# Substitutions in a minibinder against a SPASM domain-containing protein

The target was the 4Fe4S-binding SPASM domain-containing protein from Planctomycetia.

Target sequence: MAVGEHRDCFGTMYPDNLHLKVGRTNRGKVFSVQMQRTAAMMPAERKITVDTEQWDQCTACPEFNSCYKLCVAKVALESVVATA

Starting minibinder sequence: NSPSERKVEKILDEIFELAKELAQGKLSGKETIRKLKRFRRRLDKIPDSQMRREIKRAVERNIERLEEML

Computed backbone of the complex, before any changes:
């Protein structure tokens, strides 16, 4: 049994937050992020939507806890850059 | 989860705490880079796994981005 190998979708619930494109939907497996700039000097506003069918699939996956923890850590890191 | 993945998950928890400290204004950009580089070194000592590869890549990308900002 291969240790530490997961499904192809592992860790992909959120889009790549370091490369979010303004004016379009940035898609992860479960969560999509829409970025919209309100003013040239301000950070773009973020709107998150959820694909509930994909969420239900992920929560039923035996790897969910490890997968979600990885996803959240990746998002937290990317928020560190955005905040700094 | 495997013993190596449990070690990675512990680092994931610490990364979340780092993000909280930064949001509270407790860390400079240089301190943040130093902590991320320490996470990278700790990850290098853990046996390879998909989880380790994914978070190491994310850590490296964040270090690069922060260094560009400084």
């Amino acid at each position: 049994m291969a240790v530490g190998e997961h499904r192809d979708c592992f860790g992909t619930m959120y889009p790549d937050n370091l490369h979010l494109k303004v004016g379009r939907t940035n898609r992860g497996k479960v969560f999509s992020v829409q970025m919209q700039r309100t003013a040239a000097m301000m950070p773009a506003e973020r709107k998150i939507t959820v694909d509930t069918e994909q969420w239900d699939q992920c929560t039923a996956c035996p790897e969910f806890n490890s997968c979600y923890k990885l996803c959240v850590a990746k998002v937290a890191l990317e928020s560190v850059v955005a905040t700094a | 989860n495997s013993p190596s993945e449990r070690k990675v998950e512990k680092i994931l928890d610490e990364i979340f705490e780092l993000a909280k400290e930064l949001a509270q204004g407790k860390l400079s950009g240089k301190e943040t880079i130093r902590k991320l580089k320490r996470f990278r070194r700790r990850l290098d000592k853990i046996p390879d796994s998909q989880m380790r590869r994914e978070i190491k890549r994310a850590v490296e990308r964040n270090i690069e981005r922060l260094e560009e900002m400084l």

All structures and binding changes described here were computed predictions, not measurements.

1. The double mutant L36R/E54R, compared with the starting design, was predicted to reduce affinity greatly. In helix 3 of the binder, E54 had rested against target L70 and formed a salt bridge with target K74, while L36 in helix 2 only grazed target L77. The mutant could not be placed reliably on the target. An arginine facing K74 may have turned attraction into repulsion, but the two substitutions were not separated. The starting design remained the running best.

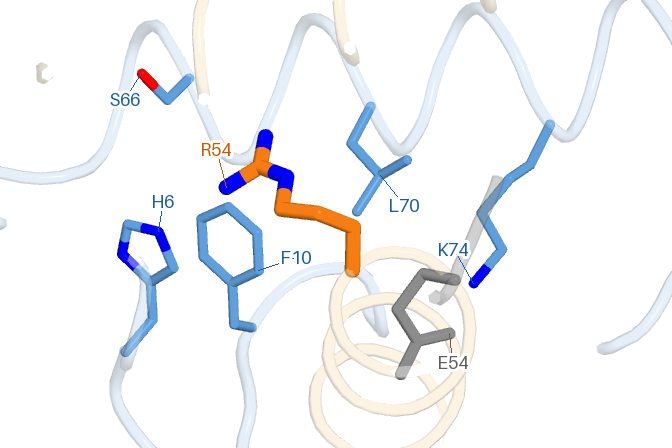
E54R laid onto the starting design's pose, with the old side chain in gray, the new one in orange and target H6, F10, S66, L70 and K74 in blue. Here and below, any dashes link polar atoms that lie close in one sampled model; the discussion ignores those that don't recur across predictions.

2. For I15V, the prediction was essentially no change from the running best. In binder helix 1, I15 had lain against target L77; the valine kept that contact and also met target A73. A branched hydrophobic side chain one carbon smaller apparently served this nonpolar surface equally well. The substitution was not carried forward.

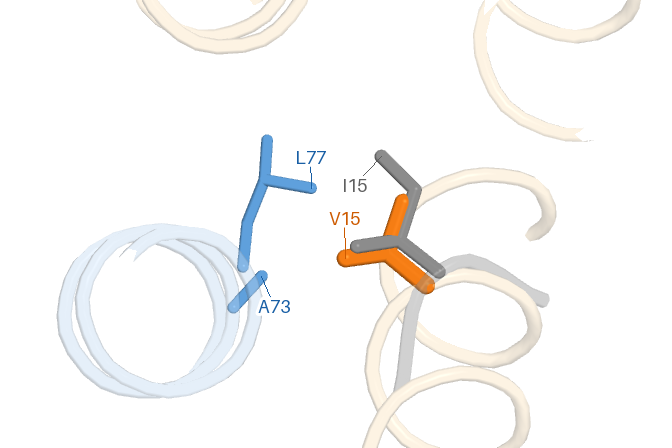
I15V beside target A73 and L77.

3. Predicted affinity after R61F stood about level with that of the running best. In binder helix 3, R61 had formed a salt bridge with target D16, a hydrogen bond with H19 and a packing contact with L18. Phenylalanine retained only the last, and binder E5 and Q50 lost their contacts with target G4. The arginine's polar interactions therefore seemed to add little net benefit. The running best was unchanged.

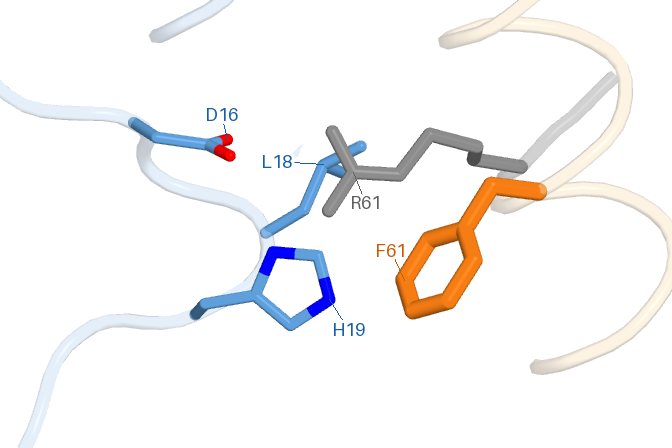
R61F with target D16, L18 and H19.

4. R61K, compared with the running best, was predicted to preserve affinity. Lysine kept the positive charge but, like phenylalanine, touched only target L18, without the bonds to D16 and H19. This again suggested that those bonds were dispensable, as exposed polar interactions competing with water often are. The lysine was not adopted.

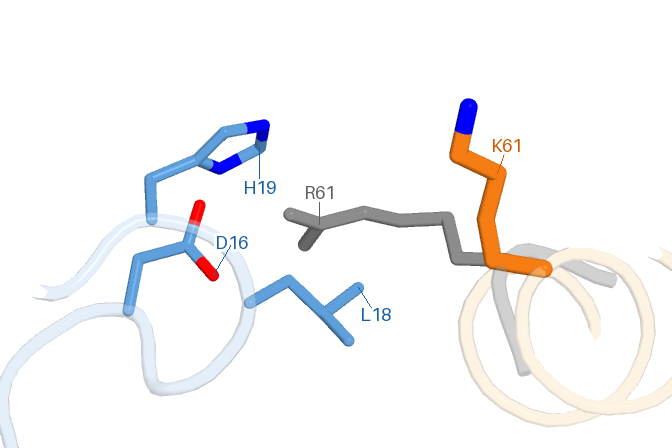
R61K with target D16, L18 and H19.

5. The L12I mutant showed no appreciable change from the running best in modelled binding. In binder helix 1, L12 had fitted among target K69, L70 and A73, and isoleucine kept all but L70. Binder F16 gained contacts with target A73 and A76, whereas binder N1 and E9 lost their hydrogen bonds to target S66 and binder E5 left target G4. The gains and losses may have balanced, and leucine was retained.

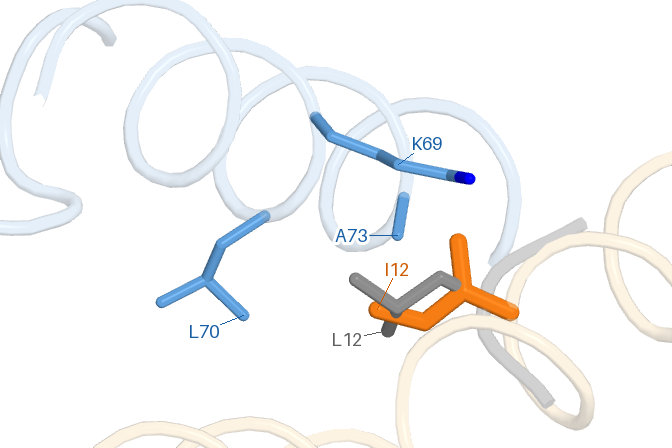
L12I among target K69, L70 and A73.

6. Computed affinity after M51S fell below that of the running best. Near the start of binder helix 3, M51 had packed against target F10 and L70; with serine there, no dependable bound arrangement emerged. A short hydroxyl side chain probably could not cover these hydrophobic residues as the long, flexible methionine had. The mutant was set aside.

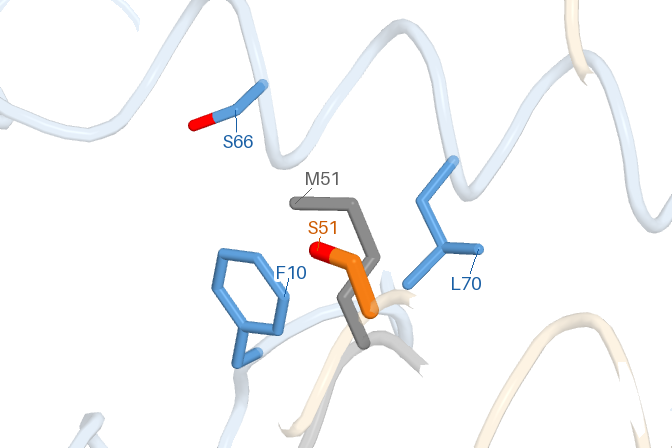
M51S near target F10, S66 and L70.

7. L36P with I55L, compared with the running best, was predicted to leave affinity about the same. The proline had no consistent contact with the target, and leucine at binder position 55 met target L70 as isoleucine had. Binder F16 gained target K69 and A73, and binder N62 hydrogen-bonded to the backbone of target L77. Perhaps offsetting this, binder E9, A19 and M51 lost their packing against target K69, A76 and L70, respectively. Neither substitution was kept.

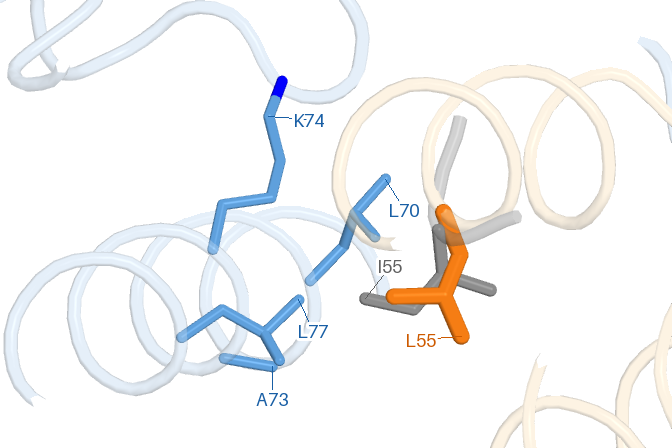
I55L with target L70, A73, K74 and L77.

8. For E54Q, the prediction was an improvement on the running best. Glutamine kept the contact with target L70, replaced the salt bridge to target K74 with a hydrogen bond and packing, and added a hydrogen bond to the backbone of target F10. An amide can both donate and accept hydrogen bonds and is cheaper to bury than a carboxylate, which may have suited this partly hydrophobic site. The mutant became the running best.

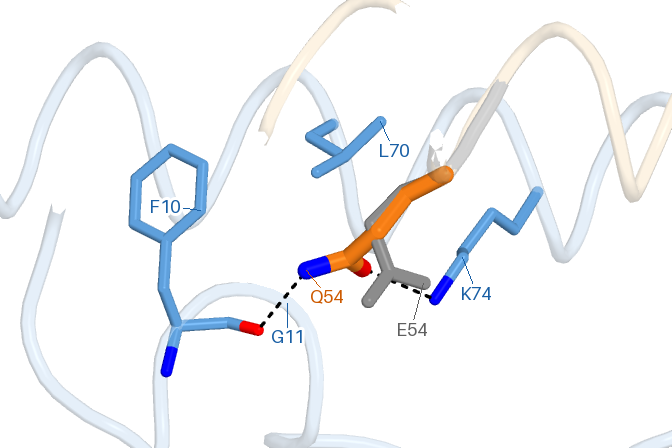
E54Q among target F10, G11, L70 and K74.

9. Predicted affinity after L22V and R61E together stood above that of the running best. In binder helix 1, the valine stayed against target V80 and exchanged target A84 for T83. Binder E61 gave up the arginine's contacts and lay near the like-charged target D16. Elsewhere, binder E5 and A19 regained target G4 and A76, respectively, while binder F16 left target A73 and A76 and binder V59 left target L77. These contacts did not clearly explain the gain, and neither substitution could be credited alone. Both were carried forward with E54Q.

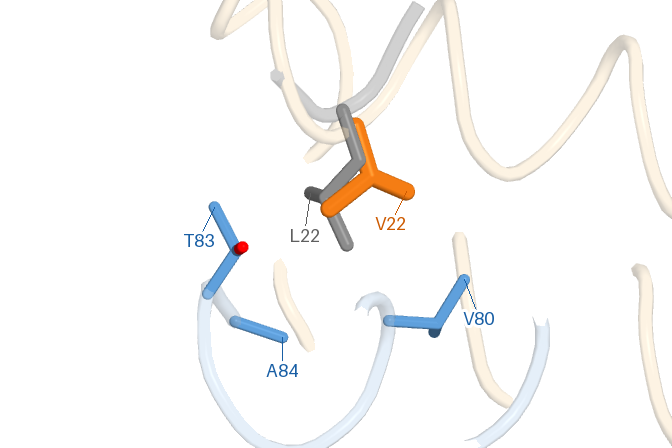
L22V beside target V80, T83 and A84.

10. L12S, compared with the running best, was predicted to reduce affinity sharply. Where the binder's leucine had packed against target K69, L70 and A73, serine merely brushed A73. Binder Q50 also lost its contact with target E5, although binder V59 recovered target L77. Since isoleucine had been tolerated at position 12, the likely cause was the loss of hydrophobic bulk against the target helix. Leucine was retained.

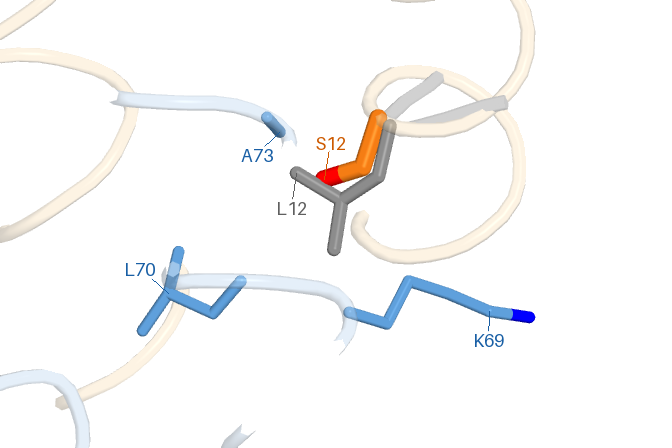
L12S among target K69, L70 and A73.

11. The D13E mutant was modelled as essentially no change from the running best. In binder helix 1, D13 had formed a salt bridge with target K69, and glutamate formed the same bridge. The flexible lysine could presumably accommodate an acid one methylene longer. The substitution was not carried forward.

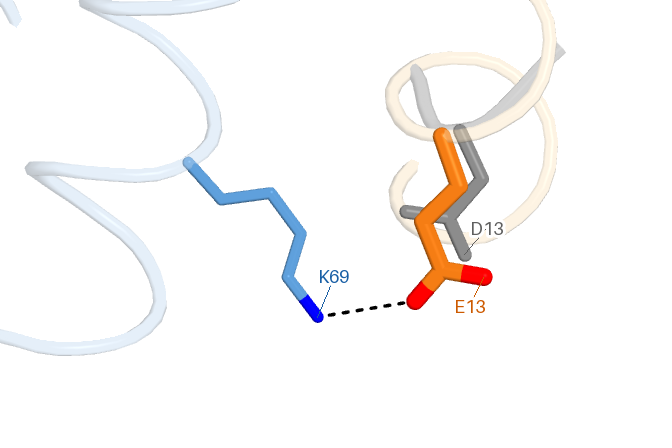
D13E opposite target K69.

12. Expected affinity after D13P stood below that of the running best. Proline lost the salt bridge to target K69 and made no lasting contact in its place. Binder E9 also stopped packing against K69, and binder S49 and Q50 released target G4, although binder E5 and I55 gained packing against target H6 and A73, respectively. Both the missing charge and proline's tendency to distort a helix may have contributed. Aspartate was kept.

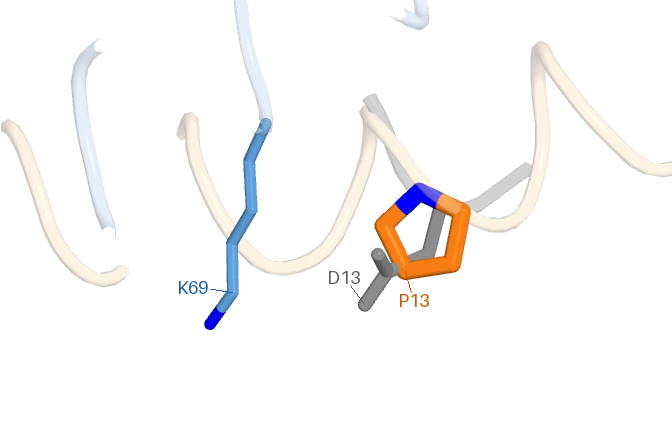
D13P opposite target K69.

13. N62S, compared with the running best, was predicted to enhance affinity. In binder helix 3, N62 had pressed against target L77 and V81, whereas serine only skimmed these residues and target L18. No new interaction accounted for the gain. One possibility was that a polar amide fitted poorly against this hydrophobic surface and a smaller side chain relieved the mismatch. The substitution joined the running best.

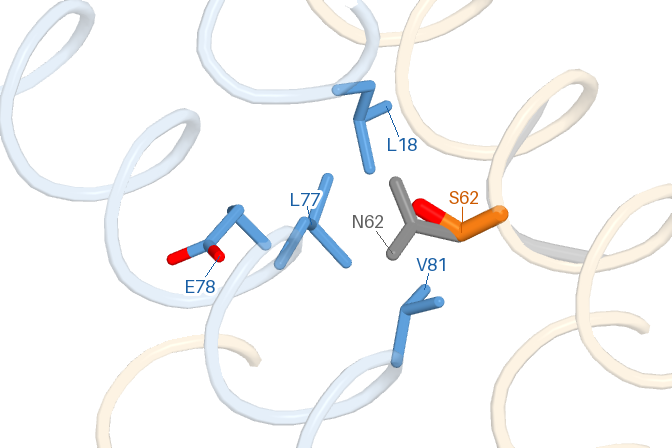
N62S near target L18, L77, E78 and V81.

14. For A58K, the computed result was an improvement on the running best. The alanine in binder helix 3 had scarcely reached target L18, K74 and L77. Lysine lay along target K74, L77 and E78 and formed salt bridges with target D16 and E78. Its hydrocarbon stem appeared to fill unused space while delivering a positive charge to the acidic pair. The mutant became the running best.

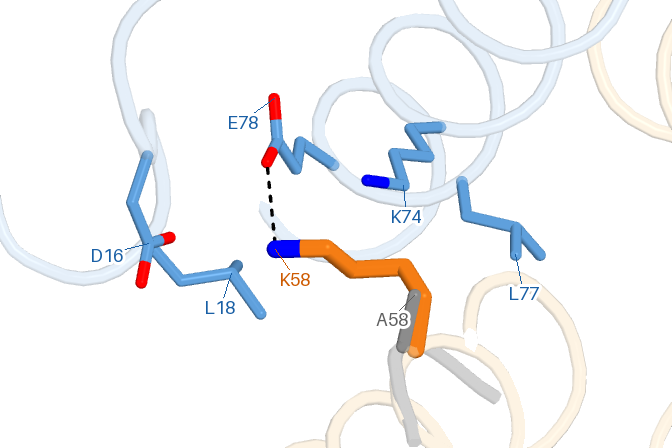
A58K among target D16, L18, K74, L77 and E78.

15. Modelled affinity after S49T stood roughly level with that of the running best. In the binder loop before helix 3, S49 had rested against target G4, and threonine did the same. The added methyl group seemed neither to find a new partner nor to obstruct anything. Serine was retained.

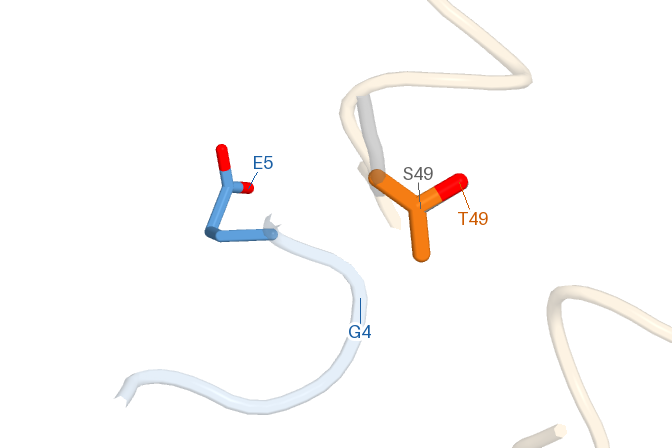
S49T beside target G4 and E5.

16. N1F, compared with the running best, was predicted to reduce affinity. At the binder's amino terminus, N1 had hydrogen-bonded to target S66, whereas phenylalanine only leaned against it. Binder E9 lost its own hydrogen bond to S66 as well. New packing of binder F16 against target K69, A73 and A76 did not compensate. Because L12I had shed the same hydrogen bonds without a penalty, the cost may have come partly from placing a large nonpolar ring at this polar site. The mutant was set aside.

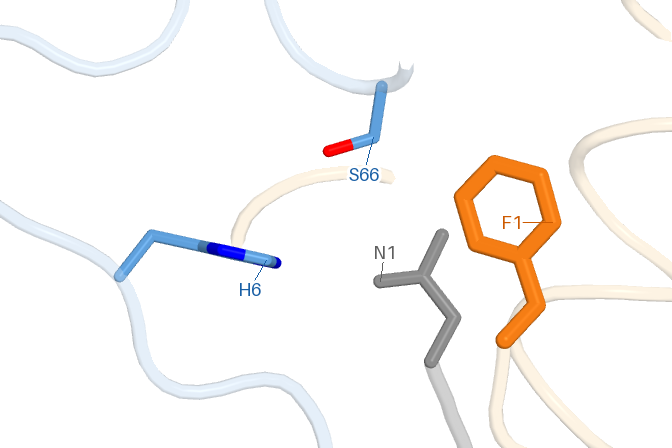
N1F near target H6 and S66.

17. D13E, now made in a binder carrying N62S and A58K, again gave no appreciable predicted change from the running best. Glutamate kept the salt bridge with target K69 and this time also packed against it. The two acids thus appeared interchangeable in both backgrounds, and aspartate stayed.

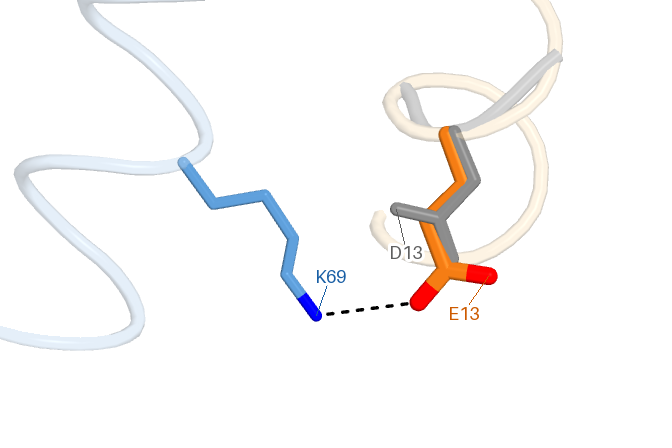
D13E with target K69.

18. Predicted affinity after Q50V and R53Y together stood below that of the running best. In binder helix 3, Q50 had hydrogen-bonded to the backbone of target G4 and H6 and packed against target E5, H6 and F10. Valine kept the packing against H6 and F10, with a backbone hydrogen bond to target E5 instead. Tyrosine lost the salt bridge from R53 to target E5 and found no stable partner. Binder E5 and S49 also left target G4, and binder Q54 stopped packing against target K74, though binder M51 gained target S66. A looser hold on the target's amino-terminal loop was a plausible cause, but the share of each substitution was unknown. Neither was kept.

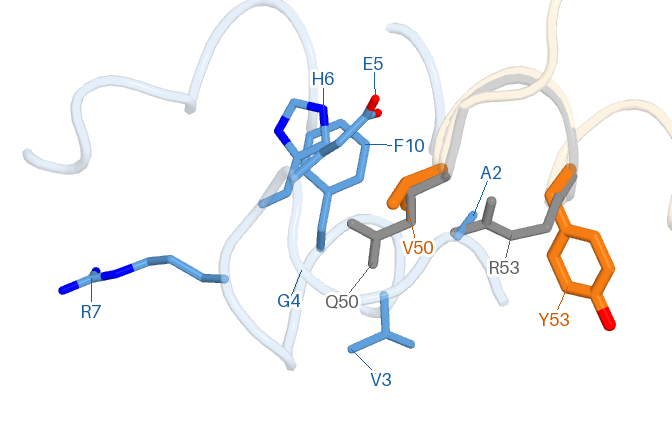
Q50V and R53Y along target V3, G4, E5, H6, R7 and F10.

The best design overall was that of mutant 14, which carried L22V, E54Q, A58K, R61E and N62S. It was predicted to bind far better than the starting design, and its interface was modelled with confidence.

Final minibinder sequence: NSPSERKVEKILDEIFELAKEVAQGKLSGKETIRKLKRFRRRLDKIPDSQMRRQIKRKVEESIERLEEML

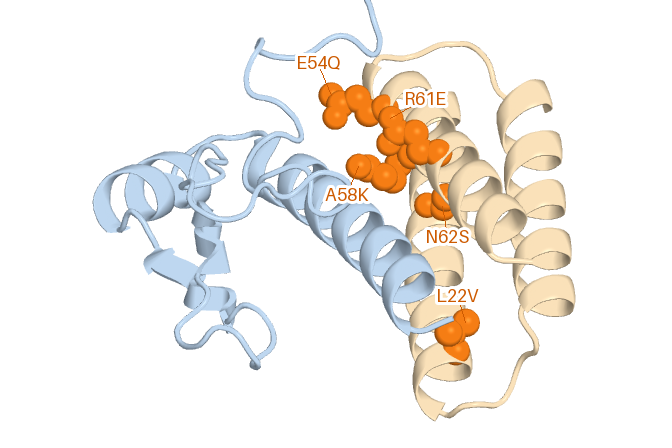
The whole final complex, with the target in pale blue, the binder in pale orange and the side chains that differ from the start as orange spheres.

Taken together, the predictions favored a binder that laid hydrophobic side chains from helices 1 and 3 along the target's helical face from K69 to T83. Binder position 12 needed a bulky aliphatic residue, leucine or isoleucine, and position 51 favored methionine over serine against target F10 and L70. Conservative hydrophobic exchanges were tolerated at binder positions 15 and 55, the latter seen only in a double mutant. Binder F16, A19, V22 and L66 completed this surface, though none was tested alone.

Around that core, the predictions favored glutamine at binder position 54, between target K74 and the backbone of F10; lysine at 58, reaching target D16 and E78; the small serine at 62; and either acid at 13, opposite target K69. They also favored keeping binder N1 beside target S66, and the binder pair Q50 and R53 against the target's amino-terminal loop. Position 61 accepted varied chemistry and did not need a salt bridge. The changes to avoid, on these predictions, were serine at 12 or 51, proline at 13, phenylalanine at 1, and the combinations L36R/E54R and Q50V/R53Y.